How can a small helical protein grip a surface where hydrophobic side chains lie among charged groups, tyrosines and exposed loop backbone? Covering the greasy parts also strips water from polar neighbours, which then need new partners. That is the problem posed by this site on a glyoxalase/bleomycin resistance protein/dioxygenase from Sebaldella.

Target sequence: MIKSALPYLTFDGNCDEALSFYEEIFEAKVVEKALASEYNIETKNGEDMILNAILLLGENKILVGDKAEQYDGVGARSESSGQISIWLEIETEDNLNNICKKLREKKCEFLIDLHETFWDSKYVKIKDNFGIIWELNYQKN

Starting minibinder, with 72 residues in three helices: SRAAVKAFRRLMTAQVRRYLDEHPEVDDPDAAALELRDLVERQARKRGLDPDISFTFVMKLFRVLFGNKKAQ

All structures and binding effects here come from computation, not experiment. Each variant is built on and compared with the template, the best design so far, and its mutations are dropped unless it becomes the new template. Residues belong to the binder unless marked as the target's.

Problem. In helix 3, Lys60 hydrogen-bonds to target Tyr8 and the backbone of target Leu51 and Asp66, while Asn68 bonds to the backbone of target Glu42. What follows from mutating lysine 60 to glutamate and asparagine 68 to histidine?

Solution. The pair is predicted to be strongly deleterious, and no reliable bound structure emerges. Glutamate cannot donate hydrogen bonds to backbone carbonyls as lysine does, a likely cause, although His68 may contribute.

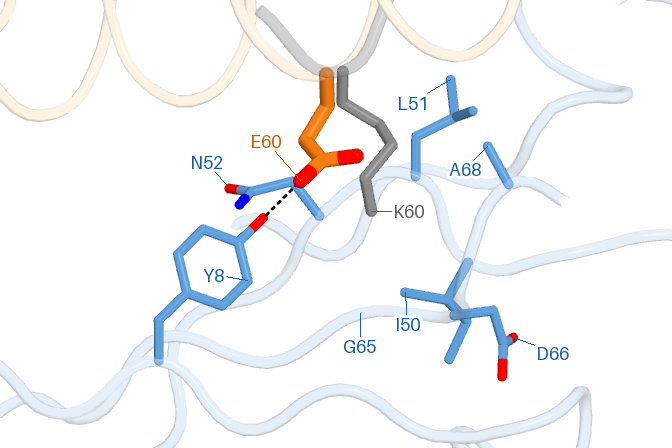
Lysine 60 to glutamate, with the old side chain gray, the new one orange, and target residues including Tyr8, Leu51 and Asp66 blue. Throughout, dashed lines are the polar contacts of just the one model drawn; some don't hold up in repeat predictions, and the text doesn't count them.

Problem. Asp52 forms a salt bridge with target Lys3, and Phe57, also in helix 3, rests against target Ala34, Leu51 and Asn52. How do aspartate 52 to glutamine and phenylalanine 57 to leucine fare?

Solution. They are predicted to be deleterious. The binder cannot be placed with confidence, so one can only guess that leucine underfills the ring's space or that the missing charge matters.

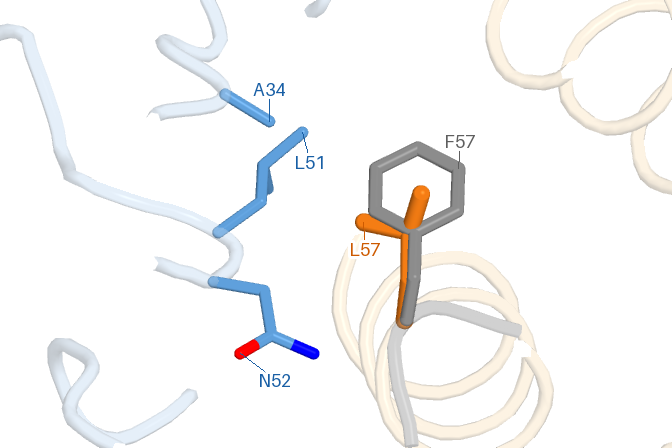
Phenylalanine 57 to leucine, beside target Ala34, Leu51 and Asn52.

Problem. Gln15 in helix 1 has no lasting target contact, whereas Ile53 in helix 3 nestles against target Leu6, Ile54 and Leu63. What about glutamine 15 to alanine with isoleucine 53 to valine?

Solution. The prediction is deleterious. Val53 no longer reaches target Leu6, and Asp52 loses its salt bridge. Lys60 and Arg63 gain bridges to target Asp72, but these apparently cannot offset the thinner hydrophobic contact.

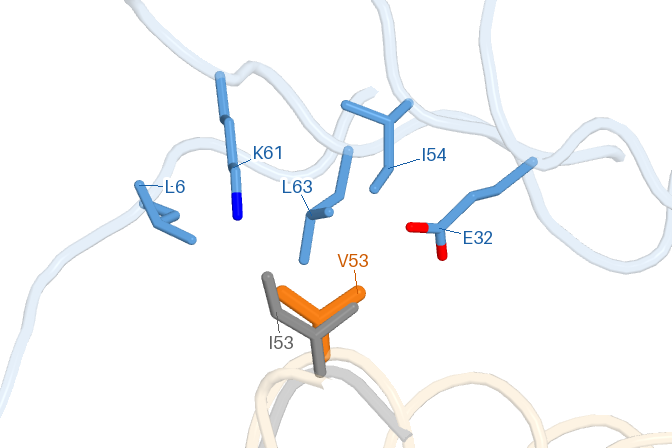
Isoleucine 53 to valine, near target Leu6, Ile54 and Leu63.

Problem. Arg42 in helix 2 lacks a steady target partner, and Asn68 bonds to the backbone of target Glu42. What do arginine 42 to glutamate and asparagine 68 to glutamine do?

Solution. This variant is predicted to be neutral. Gln68 keeps the bond, suggesting that either amide serves, and Arg17 adds one to the backbone of target Tyr39.

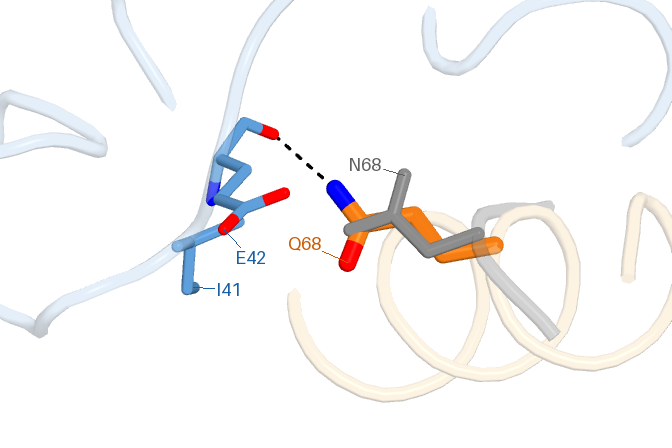
Asparagine 68 to glutamine, beside target Ile41 and Glu42.

Problem. Thr56 in helix 3 hydrogen-bonds to target Asn52, and Asn68 to target Glu42. What happens with threonine 56 to isoleucine and asparagine 68 to tyrosine?

Solution. A deleterious effect is predicted. Ile56 lies against target Tyr8 and Tyr68 against target Glu42 and Thr43, while Phe57 leaves target Asn52. Trading two hydrogen bonds for bulk probably suits these polar spots poorly, despite new salt bridges elsewhere.

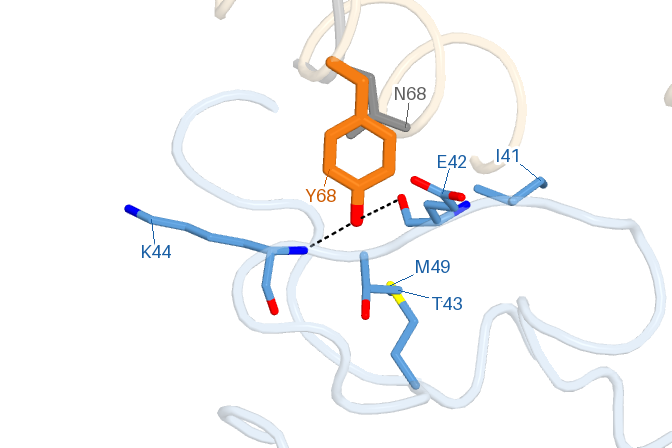
Asparagine 68 to tyrosine, near target Glu42 and Thr43.

Problem. Arg17 in helix 1 bonds to the backbone of target Asn40, and Asp52 pairs with target Lys3. How do arginine 17 to lysine and aspartate 52 to asparagine fare?

Solution. Together they are predicted to be neutral. Both new residues only graze the target. The old interactions may be dispensable, or offset as Arg63 pairs with target Asp72 and Phe66 meets target Tyr71.

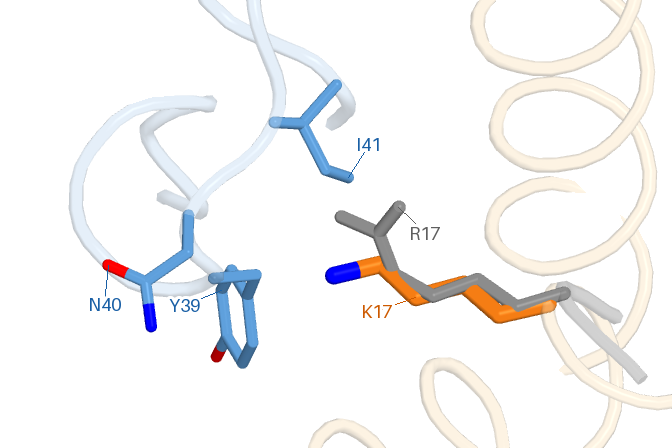
Arginine 17 to lysine, beside target Tyr39 and Asn40.

Problem. Arg9 in helix 1 lies across target Glu32, Ala34 and Tyr39, bonding to the backbone of the first. Phe66 in helix 3 has no steady contact. What comes of arginine 9 to glutamate with phenylalanine 66 to histidine?

Solution. The pair is predicted to be strongly beneficial and becomes the template. Glu9 hydrogen-bonds to target Tyr39, and His66 to target Tyr71. Lys6 now bonds to the backbone of target Lys33 and forms a salt bridge with target Glu38, while Thr13 meets target Tyr39. Removing arginine may let Lys6 approach, outweighing repulsion between Glu9 and target Glu38, but neither mutation can claim sole credit.

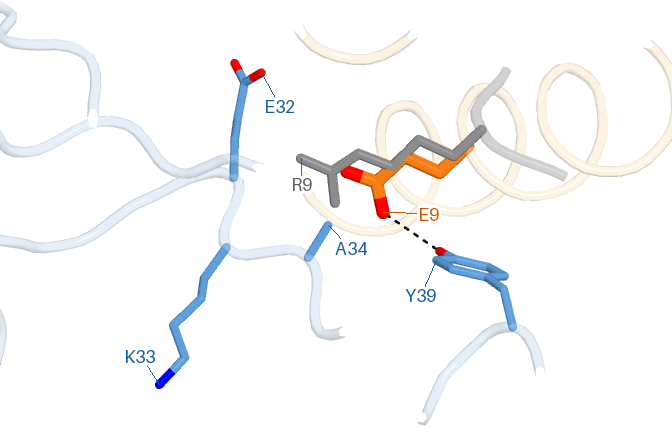
Arginine 9 to glutamate, near target Glu32, Lys33, Ala34 and Tyr39.

Problem. Arg17 now bonds to the backbone of target Tyr39 and Asn40, while Lys70 brushes target Gln70 and Tyr71. What about arginine 17 to valine and lysine 70 to leucine?

Solution. The predicted effect is neutral. Val17 makes no lasting contact and Leu70 skims target Gln70, so the Arg17 bonds seem to add little.

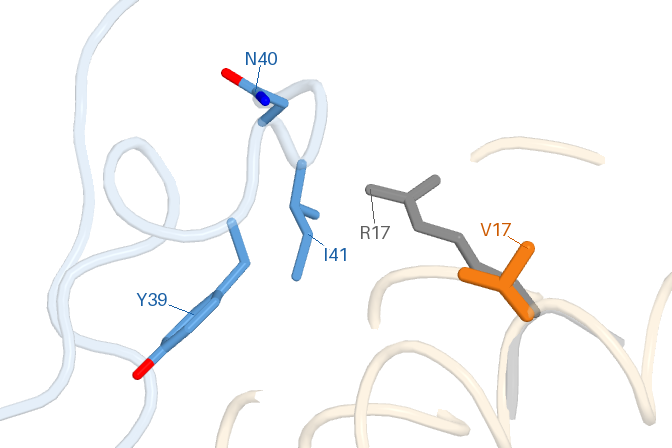
Arginine 17 to valine, with target Tyr39, Asn40 and Ile41.

Problem. Val5 in helix 1 touches target Glu32, and Pro29 in helix 2 sits against target Tyr71. What do valine 5 to isoleucine and proline 29 to leucine do?

Solution. They are predicted to be deleterious. Both keep their partners, but Glu9 nears the like charge of target Glu32 and Ile53 loses target Leu63. The larger side chains may nudge the binder out of position.

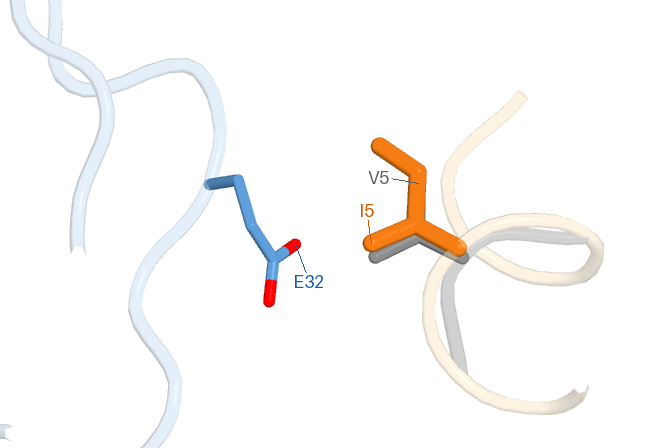
Valine 5 to isoleucine, beside target Glu32.

Problem. Val5 rests on target Glu32, which the loop residue Leu49 only grazes. What follows from valine 5 to threonine and leucine 49 to tyrosine?

Solution. The prediction is strongly deleterious. Thr5 scarcely reaches target Glu32, Tyr49 has no steady partner, and Thr13 loses target Tyr39. Valine's nonpolar shape may help seat helix 1, though the loop mutation could also be responsible.

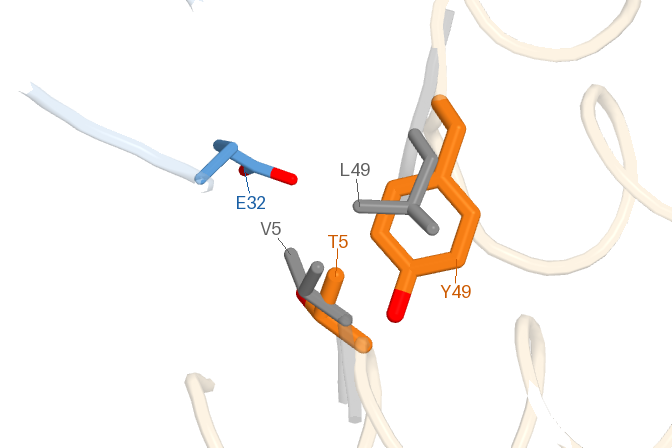
Valine 5 to threonine and leucine 49 to tyrosine, with target Glu32.

Problem. Glu9 bonds to target Tyr39, and Asn68 to the backbone of target Glu42. How do glutamate 9 to arginine and asparagine 68 to alanine fare?

Solution. This combination is predicted to be strongly deleterious. Arg9 bonds to the backbone of target Glu32 and Lys33, Lys6 loses both its interactions, and Ala68 holds nothing. Arginine probably displaces Lys6, and the missing amide may add to the cost.

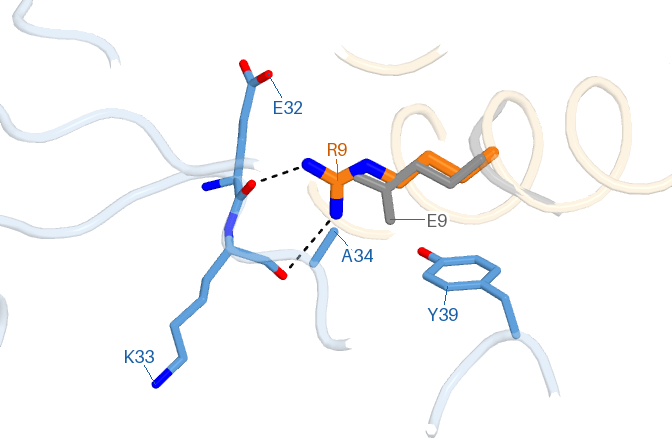
Glutamate 9 to arginine, near target Glu32, Lys33 and Tyr39.

Problem. Thr13 in helix 1 leans on target Tyr39, and Ser54 in helix 3 has no lasting contact. What happens with threonine 13 to valine and serine 54 to lysine?

Solution. The variant is predicted to be beneficial and becomes the template. Val13 keeps the ring contact and Lys54 forms a salt bridge with target Glu32, although Lys60 loses its bond to target Tyr8. The gain could reflect a less polar surface against the ring, the new charge pair, or both.

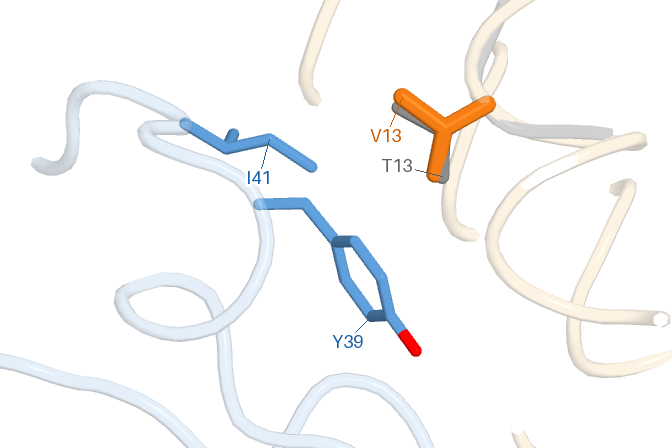
Threonine 13 to valine, beside target Tyr39 and Ile41.

Problem. Glu9 and Arg10 both lie against target Tyr39, with Glu9 also hydrogen-bonding to it. What about glutamate 9 to arginine with arginine 10 to tyrosine?

Solution. A deleterious effect is predicted. Both new residues touch the ring, but that hydrogen bond goes and Lys6 again loses target Lys33 and Glu38, supporting the idea that Arg9 competes with it.

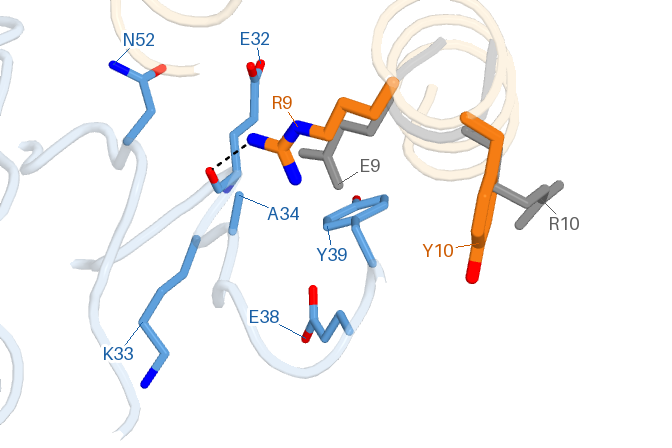
Glutamate 9 to arginine and arginine 10 to tyrosine, near target Glu32, Glu38 and Tyr39.

Problem. Pro29 contacts target Tyr71, and Leu49 brushes target Glu32. What comes of proline 29 to isoleucine and leucine 49 to asparagine?

Solution. The pair is predicted to be deleterious. Both contacts persist and Lys60 regains its bond to target Tyr8, so the contacts do not explain the result.

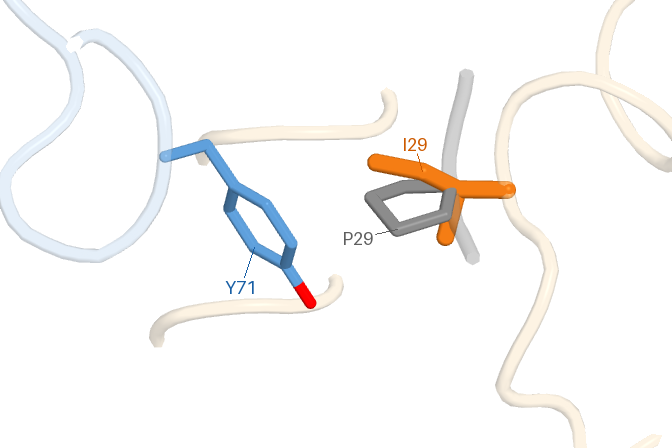
Proline 29 to isoleucine, beside target Tyr71.

Problem. Arg17 bonds to the target backbone at Tyr39 and Asn40, as Lys60 does at target Leu51 and Asp66. What do arginine 17 to isoleucine and lysine 60 to arginine do?

Solution. They are predicted to be strongly deleterious. Ile17 loses contact. Arg60 keeps the backbone bonds and engages target Tyr8 and Asn52, but Thr56 loses its hydrogen bond and Ile53 leaves target Ile54 and Leu63. Since valine is tolerated at position 17, the likelier cause is the bulkier Arg60 shifting helix 3.

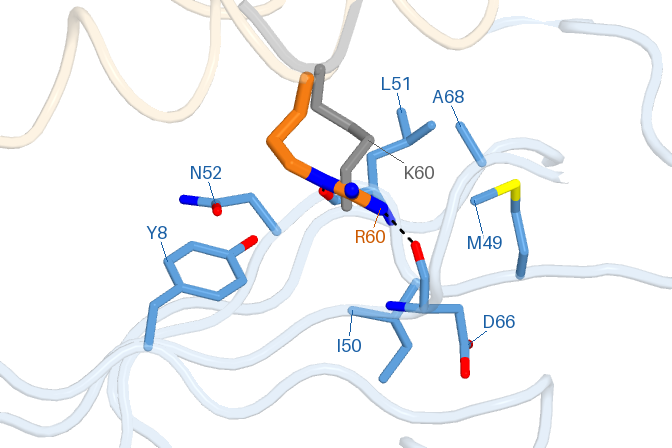
Lysine 60 to arginine, among target Tyr8, Leu51, Asn52 and Asp66.

Problem. Ile53 covers target Leu6, Ile54 and Leu63, while Gly67 in the same helix skims target Gln70 and Tyr71. How do isoleucine 53 to valine and glycine 67 to serine fare?

Solution. The prediction is deleterious. Ser67 remains peripheral, and Val53 hardly reaches its three partners. Both variants with Val53 lose ground, suggesting that this patch needs isoleucine's extra carbon.

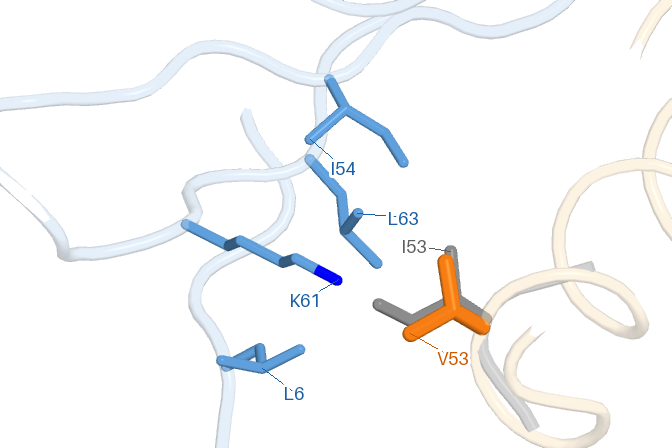
Isoleucine 53 to valine, facing target Leu6, Ile54 and Leu63.

Problem. Arg10 lies along target Tyr39, and Pro29 against target Tyr71. What follows from arginine 10 to methionine and proline 29 to glutamine?

Solution. These mutations are predicted to be deleterious. Gln29 keeps its partner, but Met10 only grazes target Tyr39, Ile53 loses target Leu63, and Arg37 approaches target Lys3. Looser packing and charge repulsion may both contribute.

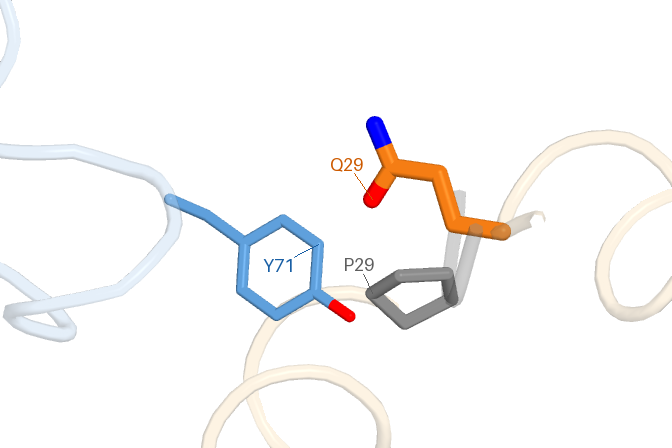
Proline 29 to glutamine, beside target Tyr71.

Problem. Glu9 hydrogen-bonds to target Tyr39, and Pro29 touches target Tyr71. What about glutamate 9 to phenylalanine with proline 29 to tryptophan?

Solution. A strongly deleterious effect is predicted. Phe9 covers target Glu32, Ala34 and Tyr39, and Trp29 meets target Tyr71, but Lys6 and Arg17 each lose a bond to the target backbone. Aromatic bulk seems a poor substitute for the polar network around Glu9, though losing proline may also matter.

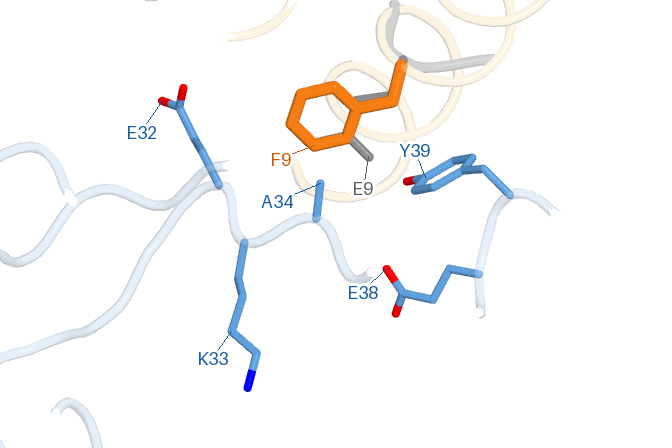
Glutamate 9 to phenylalanine, near target Glu32, Ala34 and Tyr39.

Problem. Arg10 and Val13 both press against target Tyr39. What happens with arginine 10 to isoleucine and valine 13 to tyrosine?

Solution. The variant is predicted to be strongly deleterious. Tyr13 reaches target Tyr39 and Ile41, but Ile10 makes only glancing contact, Glu9 no longer lies against the ring, and Arg17 loses both backbone bonds. The large tyrosine may wedge helix 1 away from this target loop.

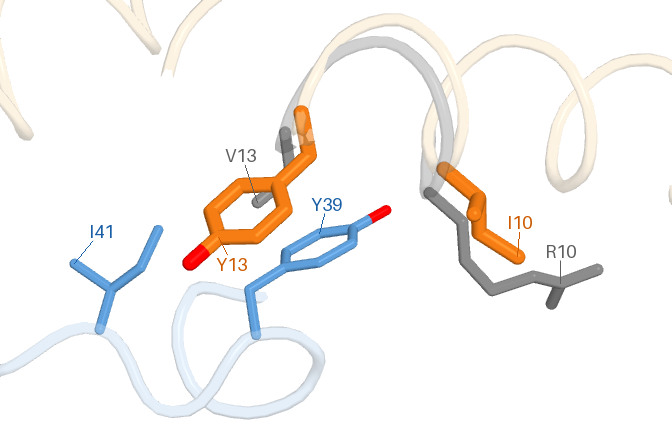
Valine 13 to tyrosine and arginine 10 to isoleucine, beside target Tyr39 and Ile41.

The best design carries arginine 9 to glutamate, threonine 13 to valine, serine 54 to lysine and phenylalanine 66 to histidine. Together these are predicted to be strongly beneficial relative to the start, and the interface is modelled with confidence.

Final sequence: SRAAVKAFERLMVAQVRRYLDEHPEVDDPDAAALELRDLVERQARKRGLDPDIKFTFVMKLFRVLHGNKKAQ

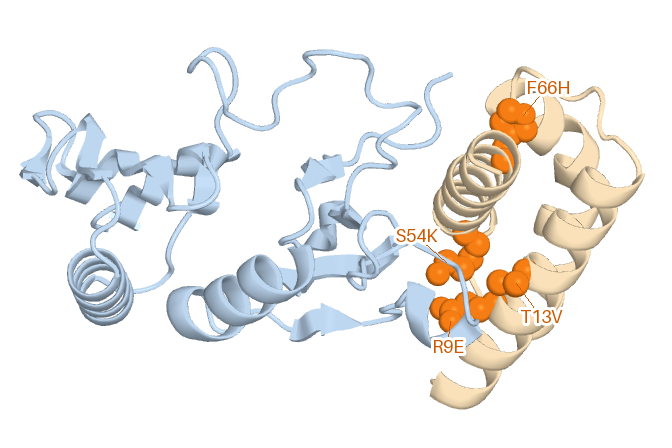
The final complex, with the target pale blue, the binder pale orange, and side chains that differ from the start as orange spheres.

The predictions favor a binder that holds this target mainly through helices 1 and 3, although paired mutations leave individual contributions uncertain. In helix 1, they favor surrounding target Tyr39 with a hydrogen-bond acceptor, Glu9, a long side chain, Arg10, and a compact nonpolar one, Val13. Lys6 then has room to reach target Lys33 and Glu38, while Val5 rests on target Glu32.

In helix 3, the favored pattern combines full-sized hydrophobic residues, Ile53 and Phe57, with a slender cation, Lys60, against the target backbone. Lys54 complements target Glu32, while Thr56, His66 and an amide at position 68 supply hydrogen bonds. In helix 2, Pro29 remains the preferred neighbour for target Tyr71, and position 17 in helix 1 appears tolerant.

Variants fare worse in the predictions when they put arginine or phenylalanine at position 9, shorten Ile53, replace Pro29 or Lys60, or exchange hydrogen bonds for bulk. A larger side chain that gains contacts of its own often costs its neighbours theirs.